# Mutations in a minibinder against a bacterial transcription initiation protein

The target was a bacterial transcription initiation protein.

Target sequence: MTKYLISFPSAAMQVPANEMEAVSEDSHAAIRQAKEAGVYVFGGGIDESVPPVLVSADGTTAQGGYPWAPPINGGFAVFEVPTREEAIAWAARLARACRCDQELRVFGFDPES

Starting minibinder: GAEELLQRYARIMVYPAFGGGDFDDEEAREEYKKLRKVFREFLKLYLKGEVTEESKKEFEKVLDEFQKKMREAREKER

Folding the sequences together gives this model.
């Protein structure tokens, strides 16, 4: 079993006006189906109204994230499935539900986790 | 513009799904229901090409108030 991150940035989701209610229902149904299949681990949307901070080892903070990195925003979900092919299939289901392409990343295995 | 407000609504409705659904809280359910009613009225105007500056400001105010209420509810759980 391998953990995958399925995500999209906020700007990627451009929903046609007449699909706005359907996109909500479809997205909730897709996550519910993933829960029923036992593959959903956790997820959520990044709250952009709370600005990021950089935290140093001594606990001090600086406003914002790394200025040379793209902002992190959008929706994120972690799935645990046996194969990359299954992860792609779930990402495709989420892409249809959210009306936007999904980014798929794999978490590295760490035996000490 | 009107399109931007609709995309903002879509994000508000989709992001909680990724968190696994959140209609467990009765107050949150009522706030979503109120937001959905206002959205449906605004959508009717948008599809007819009848959106005005007043209708945009009204919808934007409702979106702002909704997000503020959800943030405040989240902070009280600390």
């Amino acid at each position: 079993m391998t953990k995958y991150l399925i995500s999209f940035p906020s700007a990627a989701m451009q929903v046609p006006a007449n699909e706005m209610e359907a996109v909500s229902e479809d997205s909730h149904a897709a996550i519910r189906q993933a829960k029923e299949a036992g593959v959903y681990v956790f997820g959520g949307g990044i709250d952009e109204s709370v600005p990021p901070v950089l935290v140093s080892a001594d606990g001090t903070t600086a406003q914002g994230g790394y200025p040379w990195a793209p902002p992190i925003n959008g929706g994120f979900a972690v799935f645990e499935v046996p194969t990359r092919e299954e992860a792609i299939a779930w990402a495709a289901r989420l892409a249809r539900a959210c009306r936007c392409d999904q980014e798929l990343r794999v978490f590295g295995f760490d035996p000490e986790s | 513009g009107a399109e931007e407000l609709l995309q903002r609504y879509a994000r508000i409705m989709v992001y909680p799904a990724f968190g696994g659904g959140d209609f467990d809280d009765e107050e949150a359910r009522e706030e979503y229901k109120k937001l959905r009613k206002v959205f449906r009225e605004f959508l009717k105007l948008y599809l007819k090409g009848e959106v005005t500056e007043e209708s945009k400001k009204e919808f934007e105010k409702v979106l702002d108030e909704f997000q503020k209420k959800m943030r405040e509810a989240r902070e009280k759980e600390r």

All structures and outcomes here were computed predictions, not laboratory measurements.

## L6A

L6A, in the binder's first helix, was predicted to weaken binding relative to the starting design. The leucine had only grazed target A17 and M20. Alanine settled against M20, but binder A10, R11 and F39 lost their packing with target V15, M13 and E21, respectively. Leucine may therefore have helped to position the helix despite its light contact.

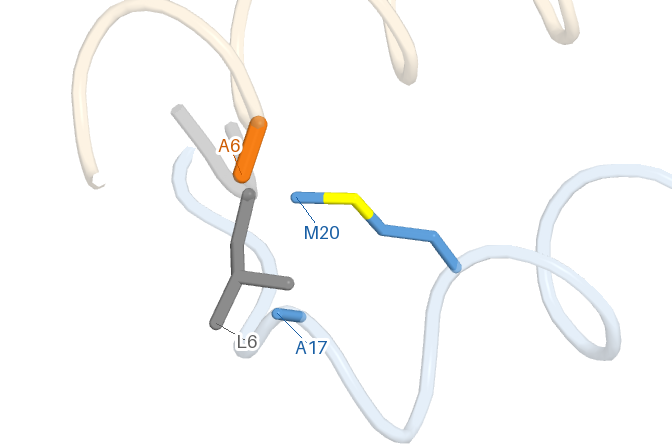
L6A beside target A17 and M20, with the old side chain gray, the new one orange and the target's residues blue. Each close-up shows one of several predicted models, with close polar atoms joined by dashes; the discussion ignores those that don't recur across predictions.

## R40L

R40L, in the second helix, was predicted to be harmless but brought no gain, so arginine stayed. R40 had lain against target E21 and formed a salt bridge with it, whereas leucine made no lasting contact. Binder R36 took over the salt bridge, which probably cushioned the loss.

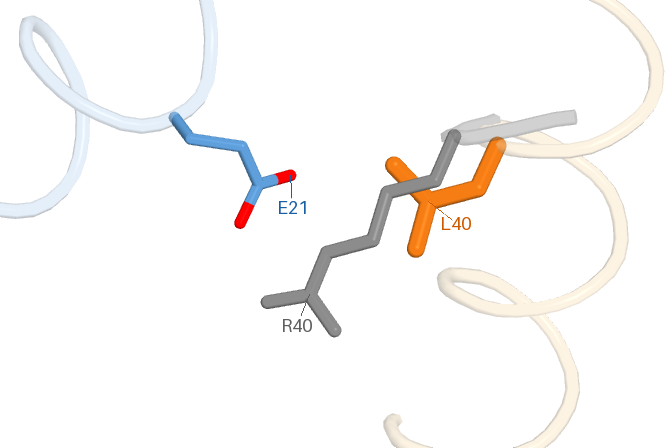
R40L with target E21.

## V14Y

V14Y, in the first helix, underperformed the starting design in silico. Valine had fitted among target M13, V23 and S27. Tyrosine left S27, reached target V15, M20 and S24, and hydrogen-bonded to the M20 backbone. Meanwhile binder A10 and R11 lost packing contacts, and binder G20 lost its backbone hydrogen bond to target Y40. The large ring seemed to win its contacts at the expense of the surrounding fit.

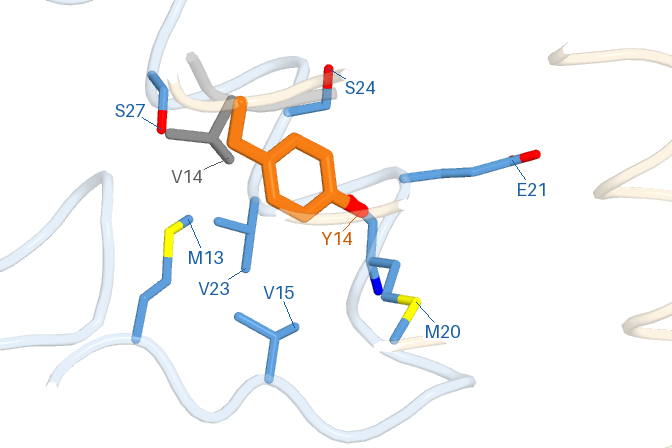
V14Y among target M13, V15, M20, V23, S24 and S27.

## L6R

L6R ranked far lower than the starting design. Leucine had sat near target A17 and M20, but the arginine variant could not be placed reliably on the target, leaving no contacts to compare. A long, charged side chain was plausibly a poor match for this nonpolar patch.

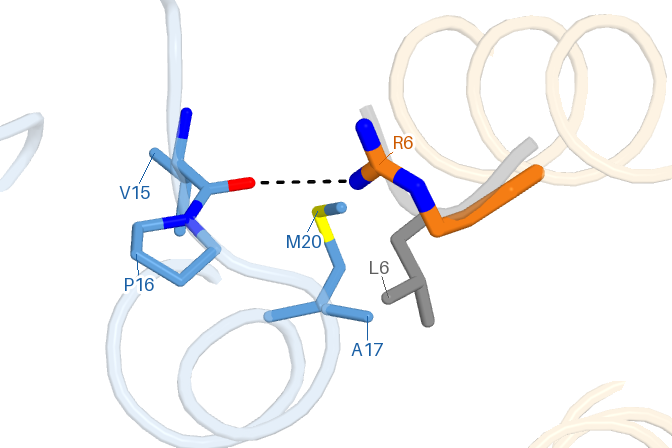
L6R with target V15, P16, A17 and M20.

## L6I

L6I was predicted to be harmful. Isoleucine rested on target A17, and new contacts appeared elsewhere, including a salt bridge from binder R11 to target E48. However, binder Q7 lost its packing with target Q14 and its hydrogen bond to the V15 backbone, and binder A10 also parted from V15. Isoleucine is about as hydrophobic as leucine but branches closer to the backbone, so shape appeared to matter at position 6.

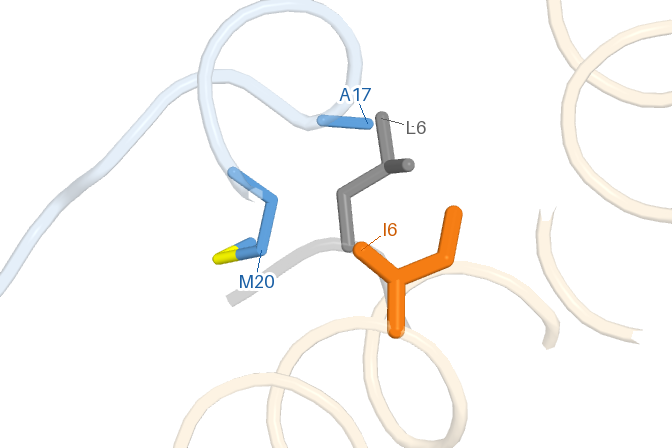
L6I near target A17 and M20.

## F39H

With F39H, in the second helix, predicted binding weakened, and the starting design remained the best design so far. Phenylalanine had covered target M20 and E21, while histidine only brushed these and target A17. Binder R40 also stopped packing against E21, and the salt bridge between binder R74 and target D47 disappeared. A smaller, more polar ring was probably a poorer partner for methionine.

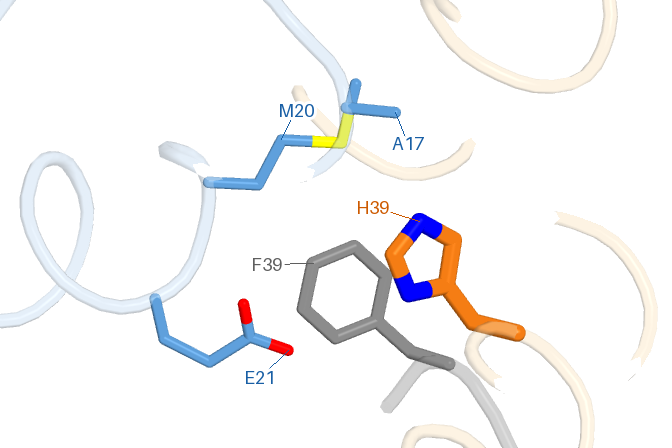
F39H facing target A17, M20 and E21.

## F18L

F18L, near the end of the first helix, outperformed the starting design in silico and was carried forward. Phenylalanine had occupied a largely nonpolar pocket formed by target F8, G44, G75, F76, A77, L94 and C98. Leucine kept F8, G44 and G75 and added target I31. The backbone hydrogen bond to target Y40 survived, although the one to G44 did not.

Contacts alone did not explain the gain. A smaller, more flexible hydrophobic side chain may have sat in the pocket with less strain.

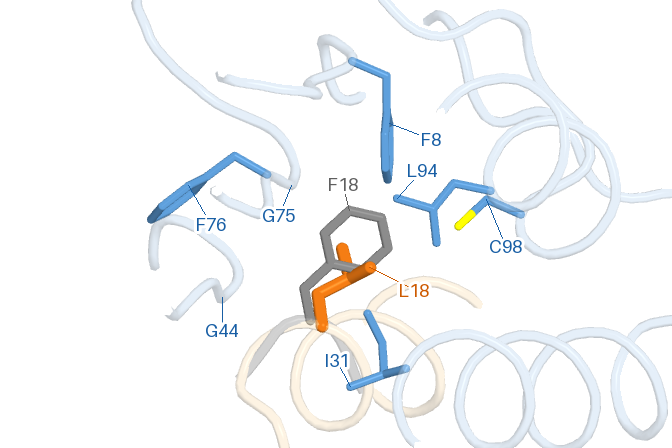
F18L among target F8, I31, G44, G75, F76, L94 and C98.

## Q7P

Added to the F18L design, Q7P was predicted to weaken binding greatly. From the first helix, glutamine had leaned on target Q14 and V15 and hydrogen-bonded to the V15 backbone. Proline kept none of this. Binder A10, R11 and G20 also lost contacts, although L6 and Y15 gained some. Proline lacks both glutamine's side-chain amide and a backbone NH, so it probably distorted the helix as well as removing an anchor.

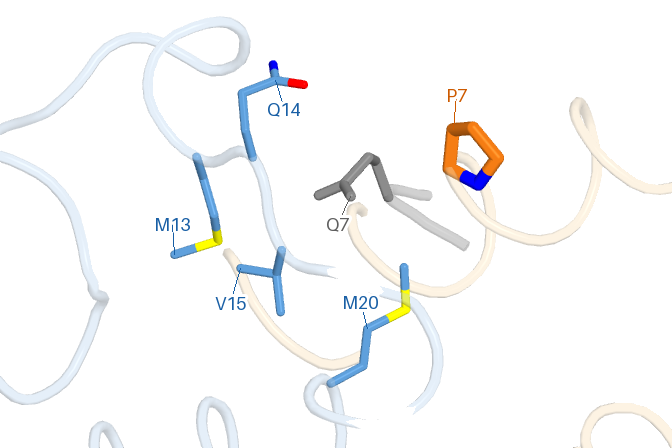
Q7P beside target M13, Q14, V15 and M20.

## P16V

P16V, late in the first helix, ranked higher, making F18L/P16V the best design so far. Proline had made no persistent contact, and valine only skimmed target H28. The larger changes lay elsewhere: binder V14 moved from target V23 to F8 and C98, and binder L6 replaced Y9 against target M20. The benefit was probably indirect, since restoring a backbone NH can let a helix adopt a more regular shape.

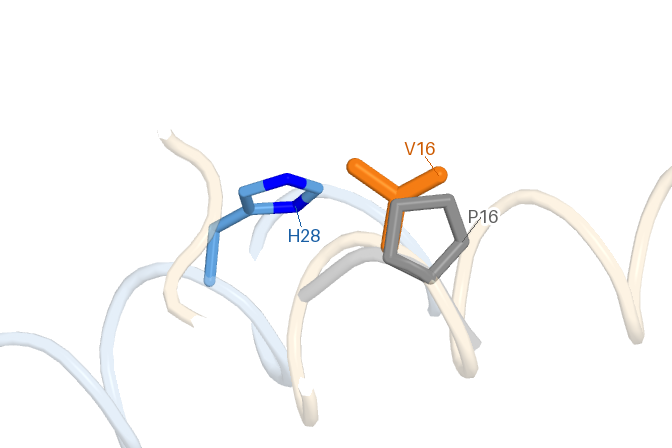
P16V with target H28.

## D64N

D64N, in the third helix, left the ranking essentially unchanged and was not kept. Neither aspartate nor asparagine engaged the target, which suggested that this charge mattered little to recognition.

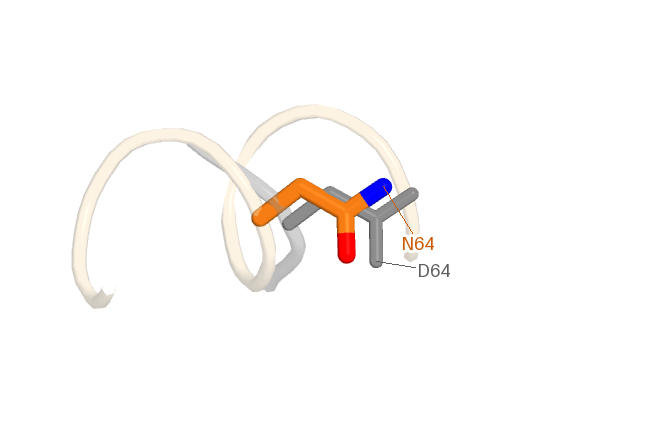
D64N, with no target residue near enough to draw.

## Y15G

Y15G, in the first helix, was predicted to be harmless, though it did not displace F18L/P16V. Tyrosine had lain across target F8, G45, G74 and G75, whereas glycine scarcely reached target G44 and G45. Binder R11 gained a salt bridge to target E48, and binder Q67 a hydrogen bond to target D47. Either these compensated, or the ring had contributed less than its contacts implied.

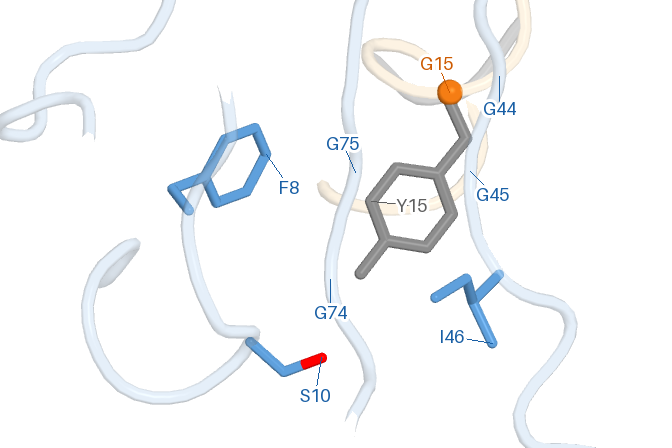
Y15G near target F8, S10, G44, G45, G74 and G75.

## L47E

L47E, in the second helix, ranked about level with the best design so far and was set aside. Leucine had no stable contact, and glutamate made only a glancing one with target N18. The position seemed peripheral enough to leave a charge in solvent.

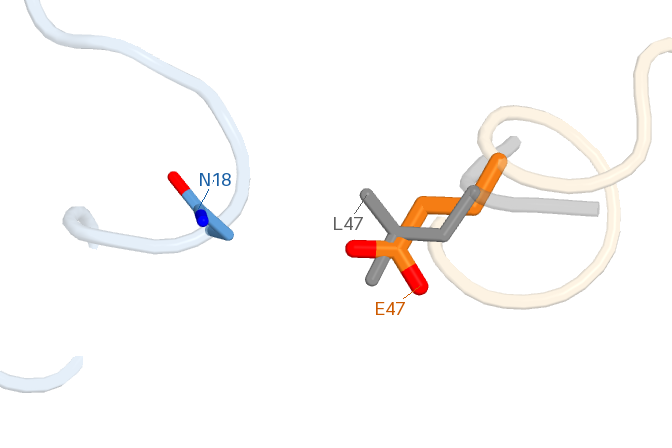
L47E with target N18.

## V14I/G21N/F39A/R74K

Together, V14I/G21N/F39A/R74K underperformed F18L/P16V in silico by a wide margin. Isoleucine at position 14 kept target M13 but exchanged F8 and C98 for V23. In the loop after the first helix, asparagine rested on target H28, which glycine had only grazed. Alanine at position 39 gave up the ring's contacts with target M20 and E21, and position 74 engaged the target neither before nor after.

Binder M13 and L43 moved onto target M20, while binder R11 and L18 lost target S10 and I31, respectively. Removal of F39 was a plausible cause, given the F39H result, but this variant could not assign blame to any single mutation.

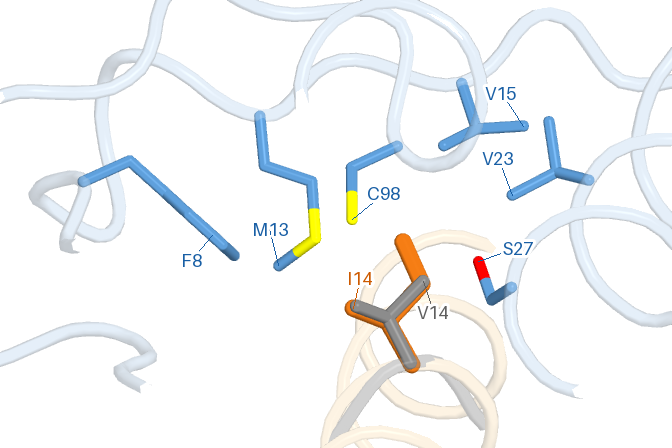
V14I among target F8, M13, V15, V23, S27 and C98.

## A10L/Y15G/G19A/R74Q

A10L/Y15G/G19A/R74Q was predicted to strengthen binding, and all four mutations joined F18L/P16V in the best design so far. In the first helix, A10 had touched only target M20, whereas leucine spread across the hydrophobic patch of target M13, V15, M20 and V23. At the helix's end, G19 had hovered near target Y40, G43 and G44, and alanine made a backbone hydrogen bond to Y40. Y15G again removed the ring's packing, and position 74 in the third helix stayed unengaged. Elsewhere, binder L47 gained target N18, while binder R11, M13 and V14 each lost some packing.

Y15G alone had been neutral. Better filling of the hydrophobic patch and a firmer helix end were both reasonable explanations, but neither A10L nor G19A was tested separately.

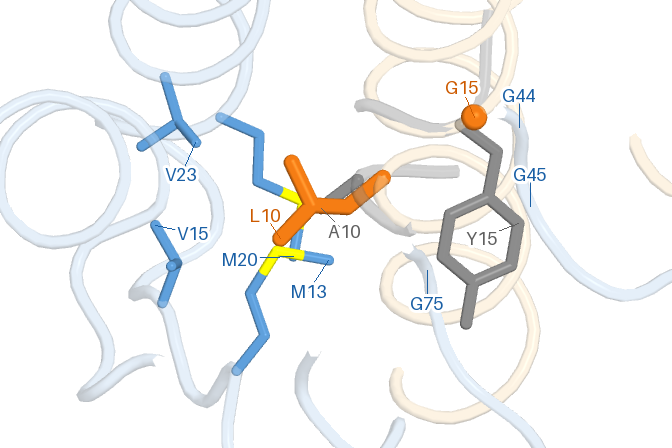
Y15G and A10L with target M13, V15, M20, V23, G44, G45 and G75.

## L47E in the updated design

On this new background, L47E again made no appreciable difference to predicted binding, and leucine was retained. This time leucine had been resting against target N18. Glutamate loosened that contact, while binder L6 picked up target A17. The packing at position 47 thus appeared dispensable.

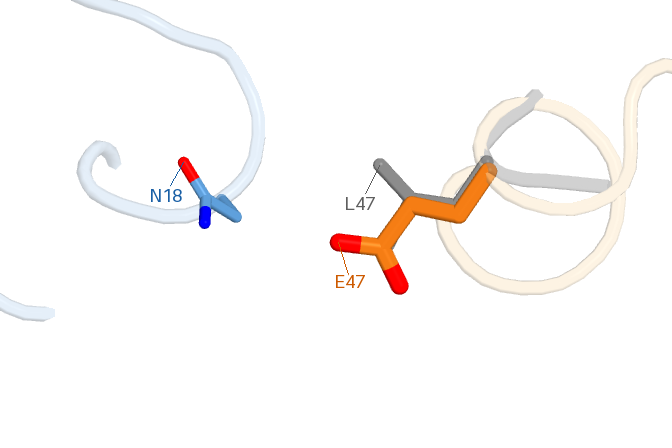
L47E beside target N18.

## S55Q

S55Q, in the third helix, performed on a par with the best design so far in silico and was not adopted. Neither serine nor the longer glutamine held a contact with the target, consistent with a position outside the interface.

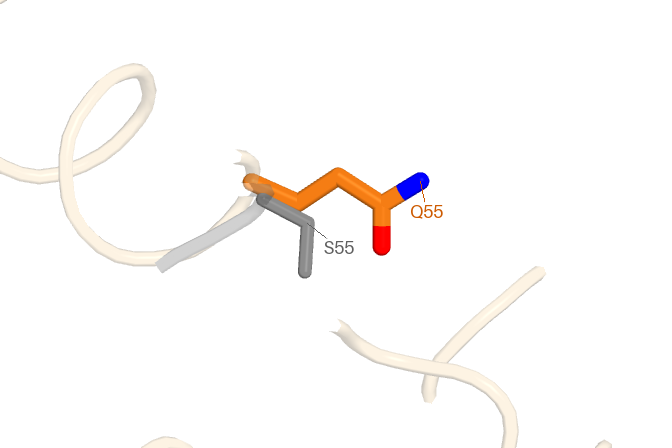
S55Q, with no target residue close enough to show.

## The resulting design

The best design overall carried A10L/Y15G/P16V/F18L/G19A/R74Q. It ranked far higher than the starting design, and its interface was predicted with confidence.

Final sequence: GAEELLQRYLRIMVGVALAGGDFDDEEAREEYKKLRKVFREFLKLYLKGEVTEESKKEFEKVLDEFQKKMREAQEKER

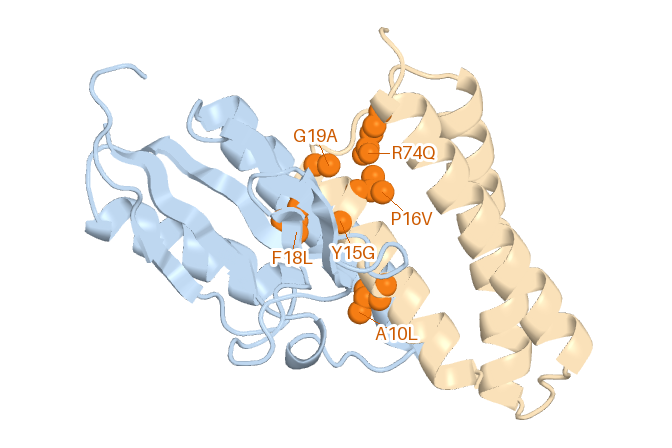
The whole final complex, with the target pale blue, the binder pale orange and side chains that differ from the start as orange spheres.

## What this target wanted from a binder

The predictions favored a first helix with medium-sized aliphatic side chains along its contact face. Binder L10 covered target M13, V15, M20 and V23; binder V14 met target F8, M13 and S27; and binder L18, preferred over phenylalanine, filled the pocket by target F8 and I31. Leucine ranked above alanine, isoleucine and arginine at position 6. From the second helix, phenylalanine at position 39 was the favored partner for target M20.

Polar contacts bordered this core. Binder Q7 hydrogen-bonded to the backbone of target V15, and the backbone of binder residues 18 to 20 bonded to target Y40, with G20 also reaching K35. Binder R11, D22, R40 and R71 formed salt bridges with target E48, K35, E21 and D47, respectively. Of these four binder residues only R40 was mutated, and it proved replaceable, as did those at positions 15, 47, 55 and 64.

The predictions disfavored proline in the first helix at position 7 or 16, arginine at 6, a bulky tyrosine at 14, and a smaller or more polar residue at 39. Overall, they favored side chains that suited their site without unsettling neighboring contacts, even when a larger residue touched more of the target.